The target is the distal rod protein from Brevibacillus.

Target sequence: MQSLNISTSALRAVQQVLDVTSNNIANVNTVGFKGSSADFSELLSDTMDKQPVTDQVNRNTPAGISIGSGVKLGMTRTSLKQGGVLTTEAPTDLMIEGDGMFIVRKQMMDENGQVIFRNGRPAEEYYATRNGNFHLQKNANERYNLLTATGEVLVDASGIEIDIDDPQGGQITVNDHGEILVNGKSASISTIPLFKIKNQDRYERVGQNNLRITNNAADLAGMTRIDYASGEGQLRQGMLETSNVELNHEMTQLMLAQRAYQFNARALSISDQMMSTANMLRSR

Starting binder sequence: SSPKAEVNRRVLDQADALDRQLRRARRRRAGEDNTELDALLAAVEVLREKYRRALDAGDPDAVSEDDAEFHFFVRLLVERFLDENAQ

Here is the predicted structure of the unmutated complex.
């Protein structure tokens, strides 16, 4: 019974690694994507060391003690490593160099394109993202907002959409401190804020690269606006951050997970045959 | 009109709306534990006073990016509270 439980637990760990690795590979070309880490070698070692073999674990058998200290079955960790640089020369493409994420707002719509209301208020969701692939959209006031491809609007520190003066045929300039200019003059009173998000793994991923900001105090306490003067983060115009997924590493993890799956499936089949044999002997 | 003052006006209007909604919810919750609701009302009142004062003085820079961030977070917390308690 112990080896059956351990093999079932190991299969769940392998499924988690397969899911994480497959998602990373699917997003290797996704702008601003931060891959999740589920190192299968650590998960496999931890799973095998948790077999209940108390007589083998004495004070002089340290291998089971040191393994698994940082990795558990229910946990994946997002890699926060800076991705690469894609130079696009588009004035509304923005890359975050260093720490930080943009905050964008989605207006919730029903299937007919009508605004959903909650308690007499328009229902809105906020996301944090590293994806700086924006475009200008004219609003009702003949000013401009920055939107993602999926229609979320870039917001300022108060959660209000950033309004940009009509560039009048000129191009906007965004400096490294998030100020928006046209012809050397400020074109918006709002600067583009960057927020550092502690413990990104507690946030729900939505779509390819958005973290859904849940409206509770613990999540908001983990969000800190970056002071650009600190140097923790800055903006680069005309560039996009590529995925930080290392394809060779992910393919290796996939191969290891597939191998471990086959091994554990065989172990589970042998255990089932042993139980079937034991039941047949007992009924005699 | 000053664009910064326009943004500050919009923030104050939002805070005023939150205040009205929270007070309405408080009347419906007579006799319940209103510790969280009263904390939210207090936070909204701090914001309303600061933005009102800035607008009245004609000094749009009397409110900071930290005030804007606080307003954003308070609004999100209030909206969640109202959604969970409006049933």
């Amino acid at each position: 019974m112990q080896s059956l439980n351990i093999s079932t637990s190991a299969l769940r760990a392998v499924q988690q690694v397969l899911d994480v690795t497959s998602n990373n590979i699917a997003n290797v070309n996704t702008v601003g994507f931060k891959g999740s880490s589920a190192d299968f070698s650590e998960l496999l070692s931890d799973t095998m060391d948790k077999q209940p073999v108390t007589d083998q674990v004495n004070r002089n058998t340290p291998a089971g003690i040191s393994i698994g200290s940082g990795v558990k079955l229910g946990m994946t960790r997002t890699s926060l490593k800076q991705g690469g640089v894609l130079t696009t020369e588009a004035p509304t493409d923005l890359m975050i160099e260093g720490d930080g994420m943009f905050i964008v707002r989605k207006q919730m719509m029903d299937e007919n394109g009508q605004v959903i209301f909650r308690n007499g208020r328009p229902a809105e969701e906020y996301y944090a993202t590293r994806n700086g692939n924006f475009h200008l959209q004219k609003n009702a006031n003949e000013r401009y907002n920055l939107l993602t491809a999926t229609g979320e609007v870039l917001v300022d520190a108060s959660g209000i959409e950033i309004d940009i003066d009509d560039p009048q045929g000129g191009q906007i300039t965004v400096n490294d401190h998030g100020e928006i200019l046209v012809n050397g003059k400020s074109a918006s009173i709002s600067t583009i804020p960057l927020f550092k998000i502690k413990n990104q793994d507690r946030y729900e991923r939505v779509g390819q690269n958005n973290l859904r900001i849940t409206n509770n105090a613990a999540d908001l306490a983990g969000m800190t606006r970056i002071d650009y003067a600190s140097g923790e983060g800055q903006l680069r115009q005309g560039m996009l951050e590529t995925s930080n997924v290392e394809l060779n590493h992910e393919m290796t993890q996939l191969m290891l997970a597939q191998r471990a799956y086959q091994f554990n499936a065989r172990a589970l089949s042998i255990s089932d045959q042993m139980m079937s044999t034991a039941n047949m002997l007992r009924s005699r | 009109s000053s664009p910064k003052a326009e943004v500050n006006r919009r923030v104050l209007d939002q805070a005023d709306a939150l205040d009205r909604q929270l007070r309405r919810a408080r009347r419906r919750r007579a006799g319940e534990d209103n510790t969280e609701l009263d904390a939210l009302l207090a936070a909204v009142e701090v914001l309303r006073e600061k933005y009102r004062r800035a607008l009245d003085a004609g000094d749009p820079d009397a409110v900071s990016e930290d005030d804007a961030e606080f307003h954003f977070f308070v609004r999100l917390l209030v909206e969640r509270f109202l959604d969970e308690n409006a049933q």

All structures and mutation effects here are computed rather than measured, with each effect inferred from how a model scores the predicted interface.

What happens with threonine in place of Glu69, a residue on the binder's third helix that lies against target Phe195 and forms a salt bridge with target Arg225?

Prediction: The modelled interface improves, and this design becomes the parent sequence. Thr69 keeps the Phe195 contact without the salt bridge, while binder Gln21 leaves target Arg121. A short, uncharged side chain may sit more comfortably beside the aromatic ring.

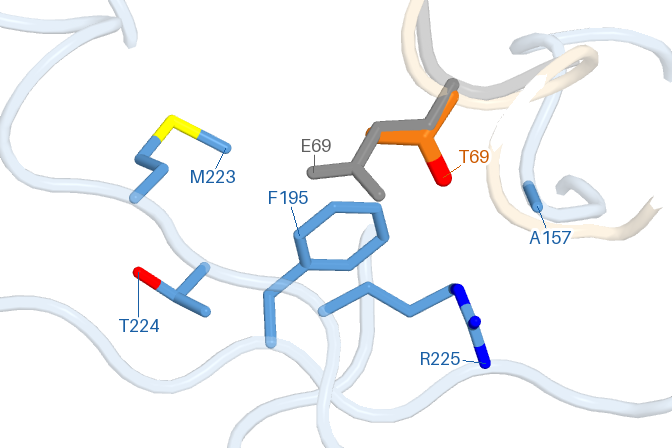
Threonine (orange) in place of Glu69 (gray), with target residues including Phe195 and Arg225 in blue. These views use one predicted model apiece and draw its polar contacts as dashes; only those that persist from model to model count as bonds in the text.

What about alanine in place of binder Phe72, whose ring rests on target Ile103, Tyr126, Ser158 and Gly159?

Prediction: The variant is far inferior by the score and is dropped. The model cannot place it reliably, probably because a methyl group leaves most of the ring's space unfilled.

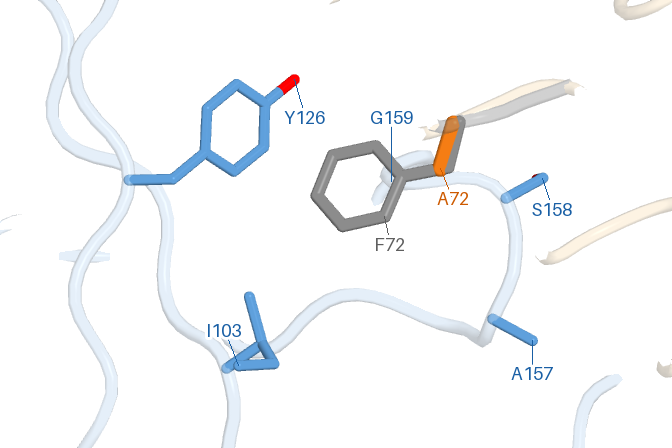
Alanine in place of Phe72, overlaid on the parent's pose near target Ile103 and Tyr126.

How does the binder fare with tyrosine in place of that same Phe72, plus asparagine in place of first-helix Gln14, which touches target Ile160?

Prediction: It is predicted to bind much worse, and the parent sequence stands. No dependable pose emerges. The site may not accommodate tyrosine's polar hydroxyl, though Asn14 could share the blame.

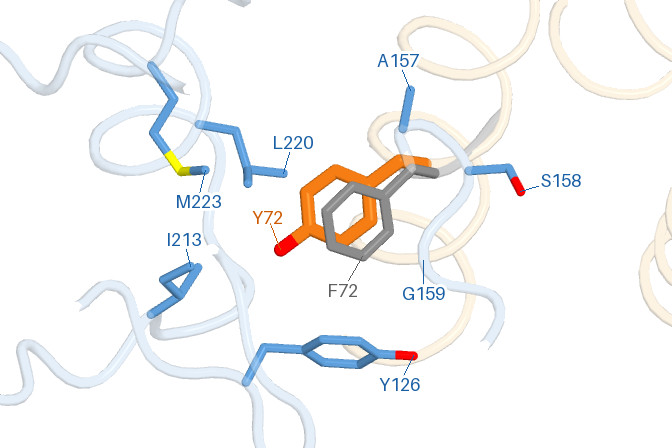
Tyrosine in place of Phe72, overlaid on the parent's pose near target Tyr126, Leu220 and Met223.

What follows from isoleucine in place of both binder Pro3, which meets target Ile189 from the first helix, and binder Thr69, next to target Phe195?

Prediction: The score is essentially unchanged, so neither mutation is kept. Ile3 adds target Arg143 to its contacts, Ile69 adds target Ala157 and Arg225, and binder Glu6 pairs with Arg143. However, binder Asp66 loses its salt bridge to Arg225 and binder Phe73 leaves Phe195, so gains and losses may cancel.

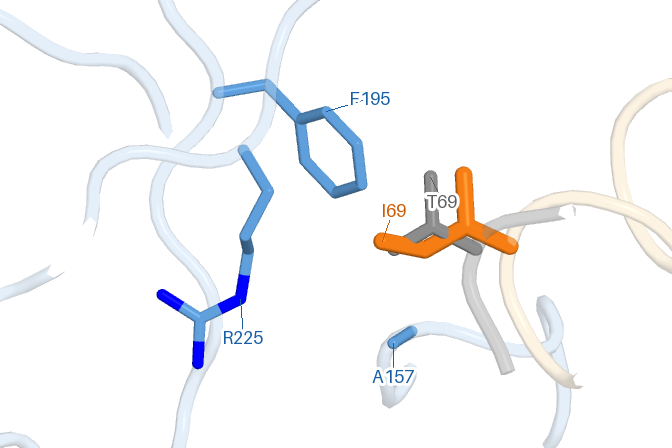
Isoleucine in place of Thr69, with target Ala157, Phe195 and Arg225.

On the binder's third helix, Arg75 hydrogen-bonds to target Tyr126 and the backbone of target Ser158, while Glu79 forms a salt bridge with target Arg121. What if this round puts tyrosine in place of Arg75 and aspartate in place of Glu79?

Prediction: Expected binding is about the same, and the parent sequence stays. Tyr75 only grazes the target, whereas Asp79 pairs with both target Arg118 and Arg121. Binder Asp83 loses its links to target Asn119 and Arg121, but binder Arg10 gains one to target Asp163. New charge pairs may offset the lost bonds.

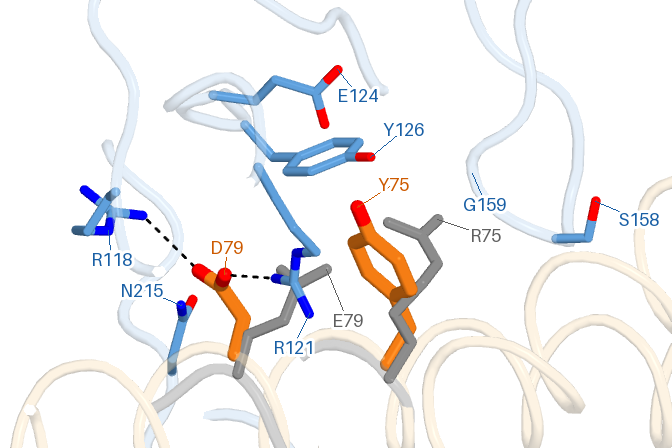
Tyrosine in place of Arg75 and aspartate in place of Glu79, near target Arg118, Arg121 and Tyr126.

And tyrosine alone in place of binder Glu79, removing that acid from beside target Arg121?

Prediction: The modelled interface holds level, and the mutation is not adopted. Tyr79 lies against Arg121, and the backbone of binder Leu76 gains a hydrogen bond to target Asn215. The salt bridge from position 79 appears replaceable.

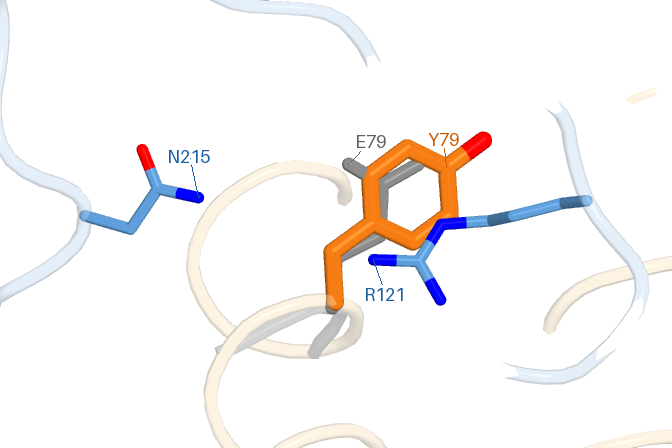
Tyrosine in place of Glu79, with target Arg121 and Asn215.

What comes of isoleucine in place of binder Pro3, beside target Ile189, together with alanine in place of second-helix Arg53, which has no lasting contact with the target?

Prediction: This pair is superior by the score, and both mutations enter the parent sequence. Ile3 still touches Ile189, Ala53 stays off the interface, and binder Glu6 gains a salt bridge to target Arg143. That bridge also appears in the fourth round without a net benefit, so the contacts do not settle the cause.

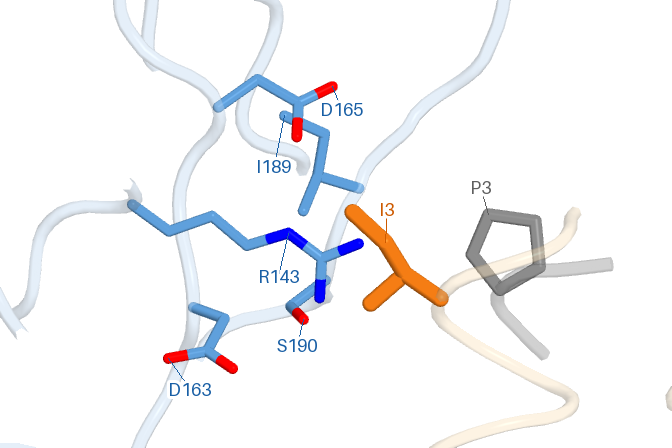
Isoleucine in place of Pro3, near target Arg143 and Ile189.

Binder Asp66, on the third helix, forms a salt bridge with target Arg225. What is the effect of asparagine in place of Asp66?

Prediction: The modelled interface deteriorates sharply, so aspartate stays. Asn66 still hydrogen-bonds to Arg225, but the charge pairing is gone, as is the bridge from binder Glu6 to target Arg143. Since the two side chains are similar in shape, the negative charge is probably what counts.

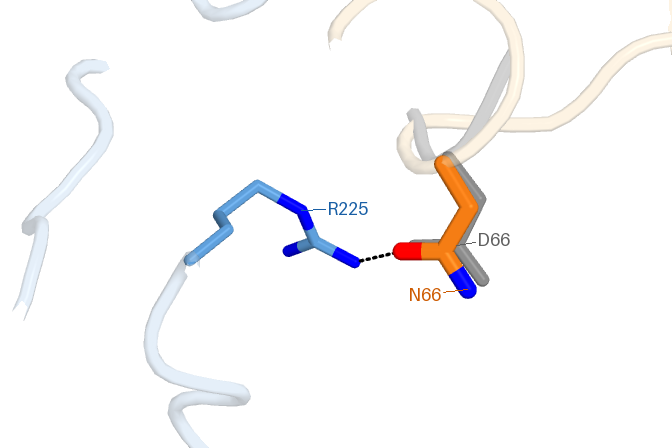
Asparagine in place of Asp66, with target Arg225.

Further along that helix, Leu76 nestles against target Tyr126, Asn215 and Leu220, and the backbone of Leu82 hydrogen-bonds to target Asn119. How do aspartate in place of Leu76 and methionine in place of Leu82 compare?

Prediction: The variant is expected to bind far worse and is set aside. Its placement is too uncertain to read contacts from. Burying a charge where leucine sat is a plausible cause, although Met82 is not tested separately.

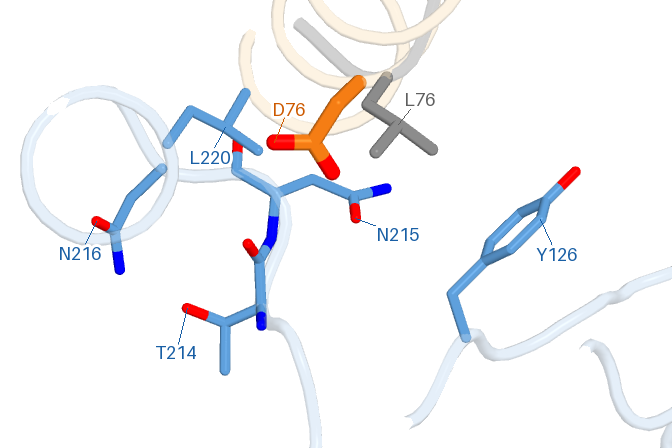
Aspartate in place of Leu76, overlaid on the parent's pose near target Tyr126, Asn215 and Leu220.

What of valine in place of the same Leu76, along with serine in place of binder Glu65, which leans on target Arg225?

Prediction: By the score this design is greatly inferior, and neither mutation survives. Val76 touches the same residues as leucine, and Ser65 hydrogen-bonds to Arg225. On the binder's first helix, however, Glu6 and Arg10 lose their salt bridges to target Arg143 and Glu161. Valine is shorter than leucine, and both new residues are less suited to helices, which may alter how the binder sits.

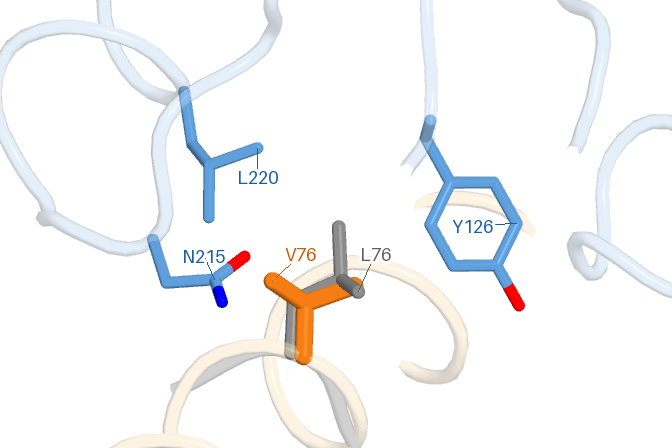
Valine in place of Leu76, with target Tyr126, Asn215 and Leu220.

Binder Phe73 contacts target Phe195, Leu220 and Met223, while binder Asp83 engages a target loop at Arg118, Asn119 and Arg121. Where do leucine in place of Phe73 and asparagine in place of Asp83 lead?

Prediction: Modelled binding is worse, leaving the parent sequence as it is. Both new side chains merely brush the target, and binder Glu79 also slips off Arg121. The cost may come from losing Asp83's salt bridge and hydrogen bond, from reduced contact at position 73, or from both.

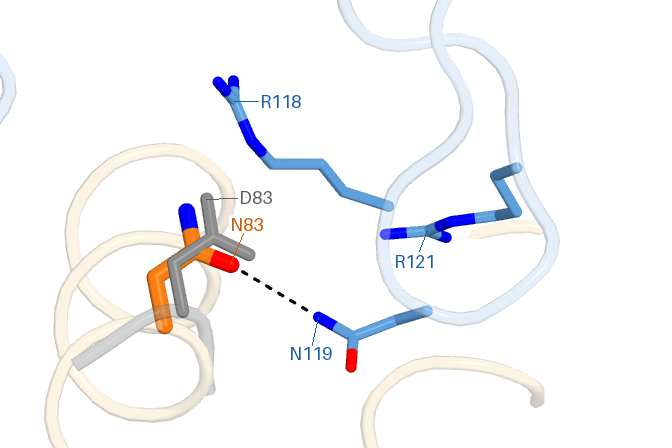
Asparagine in place of Asp83, with target Arg118, Asn119 and Arg121.

What results from isoleucine in place of binder Asp66, the partner of target Arg225, and phenylalanine in place of binder Leu82, whose backbone bonds to target Asn119?

Prediction: The pair is far inferior by the score and is discarded. The model finds no convincing arrangement for the complex. Losing the charge at position 66 could suffice, as the asparagine round suggests, though the bulky Phe82 may contribute.

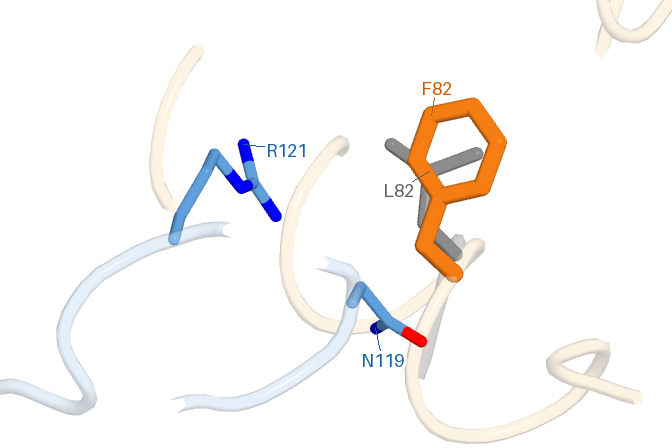
Phenylalanine in place of Leu82, with target Asn119 and Arg121.

On the binder's third helix, Leu77 touches target Ala217 and Leu220, and Arg80 lies along target Asn215 and Asn216. What happens with methionine in place of Leu77 and glutamate in place of Arg80?

Prediction: The modelled interface deteriorates, so the parent sequence is retained. Met77 keeps only Ala217, and Glu80 only Asn215. Thinner packing is a likely reason, but the two effects cannot be separated.

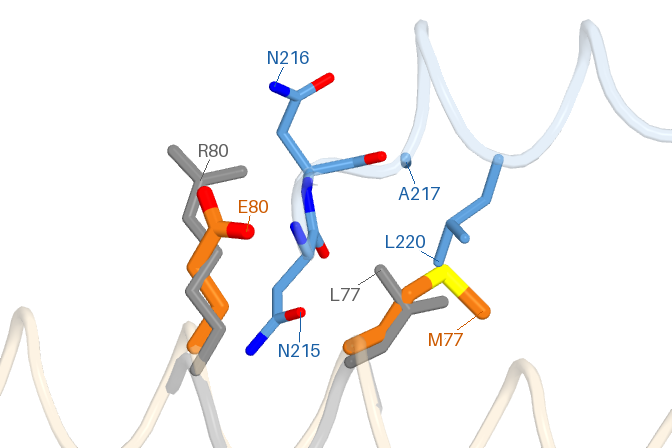
Methionine in place of Leu77 and glutamate in place of Arg80, with target Asn215, Asn216, Ala217 and Leu220.

How does the binder respond to leucine in place of Glu65, beside target Arg225, and lysine in place of Phe73, which rests on target Phe195, Leu220 and Met223?

Prediction: It is predicted to bind better, and both mutations are kept. Leu65 contacts target Thr191 as well as Arg225. Lys73 lies along Met223 and hydrogen-bonds to the backbones of Leu220 and Met223, while binder Phe72 now reaches Met223 too. Lysine may suit this spot because its carbon chain can pack while its amine finds backbone carbonyls, but either mutation could account for the gain.

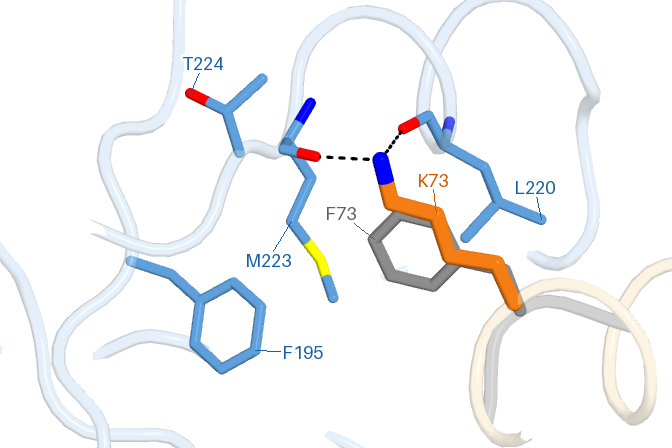
Lysine in place of Phe73, near target Phe195, Leu220 and Met223.

This design is the best overall and far superior to the start by the score. It has a confidently predicted interface and carries the new residues Ile3, Ala53, Leu65, Thr69 and Lys73.

Final binder sequence: SSIKAEVNRRVLDQADALDRQLRRARRRRAGEDNTELDALLAAVEVLREKYRAALDAGDPDAVSLDDATFHFKVRLLVERFLDENAQ

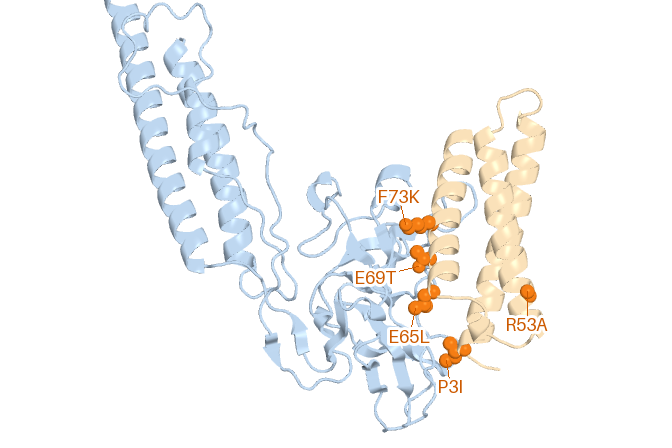
The final complex, with the target in pale blue, the binder in pale orange and the side chains that differ from the start as orange spheres.

Against this target, the predictions favor a binder whose third helix carries most of the interface. It wants phenylalanine at position 72 against target Ile103 and Tyr126, and a negative charge at 66 facing target Arg225. Threonine is preferred to glutamate at 69, beside target Phe195. Single mutations support each of these choices.

Evidence from paired mutations is less certain. It favors keeping binder Leu76, Leu77 and Arg80 against the target stretch from Asn215 to Leu220, and binder Asp83 beside target Arg121. It also supports leucine at binder position 65 together with a lysine at 73 that can reach the target backbone, and isoleucine at 3 together with alanine at 53. Binder positions 75 and 79 appear more tolerant. The changes to avoid are shrinking Phe72 to alanine or neutralizing Asp66, and probably also adding a hydroxyl at 72 or putting a shorter or charged side chain at 76.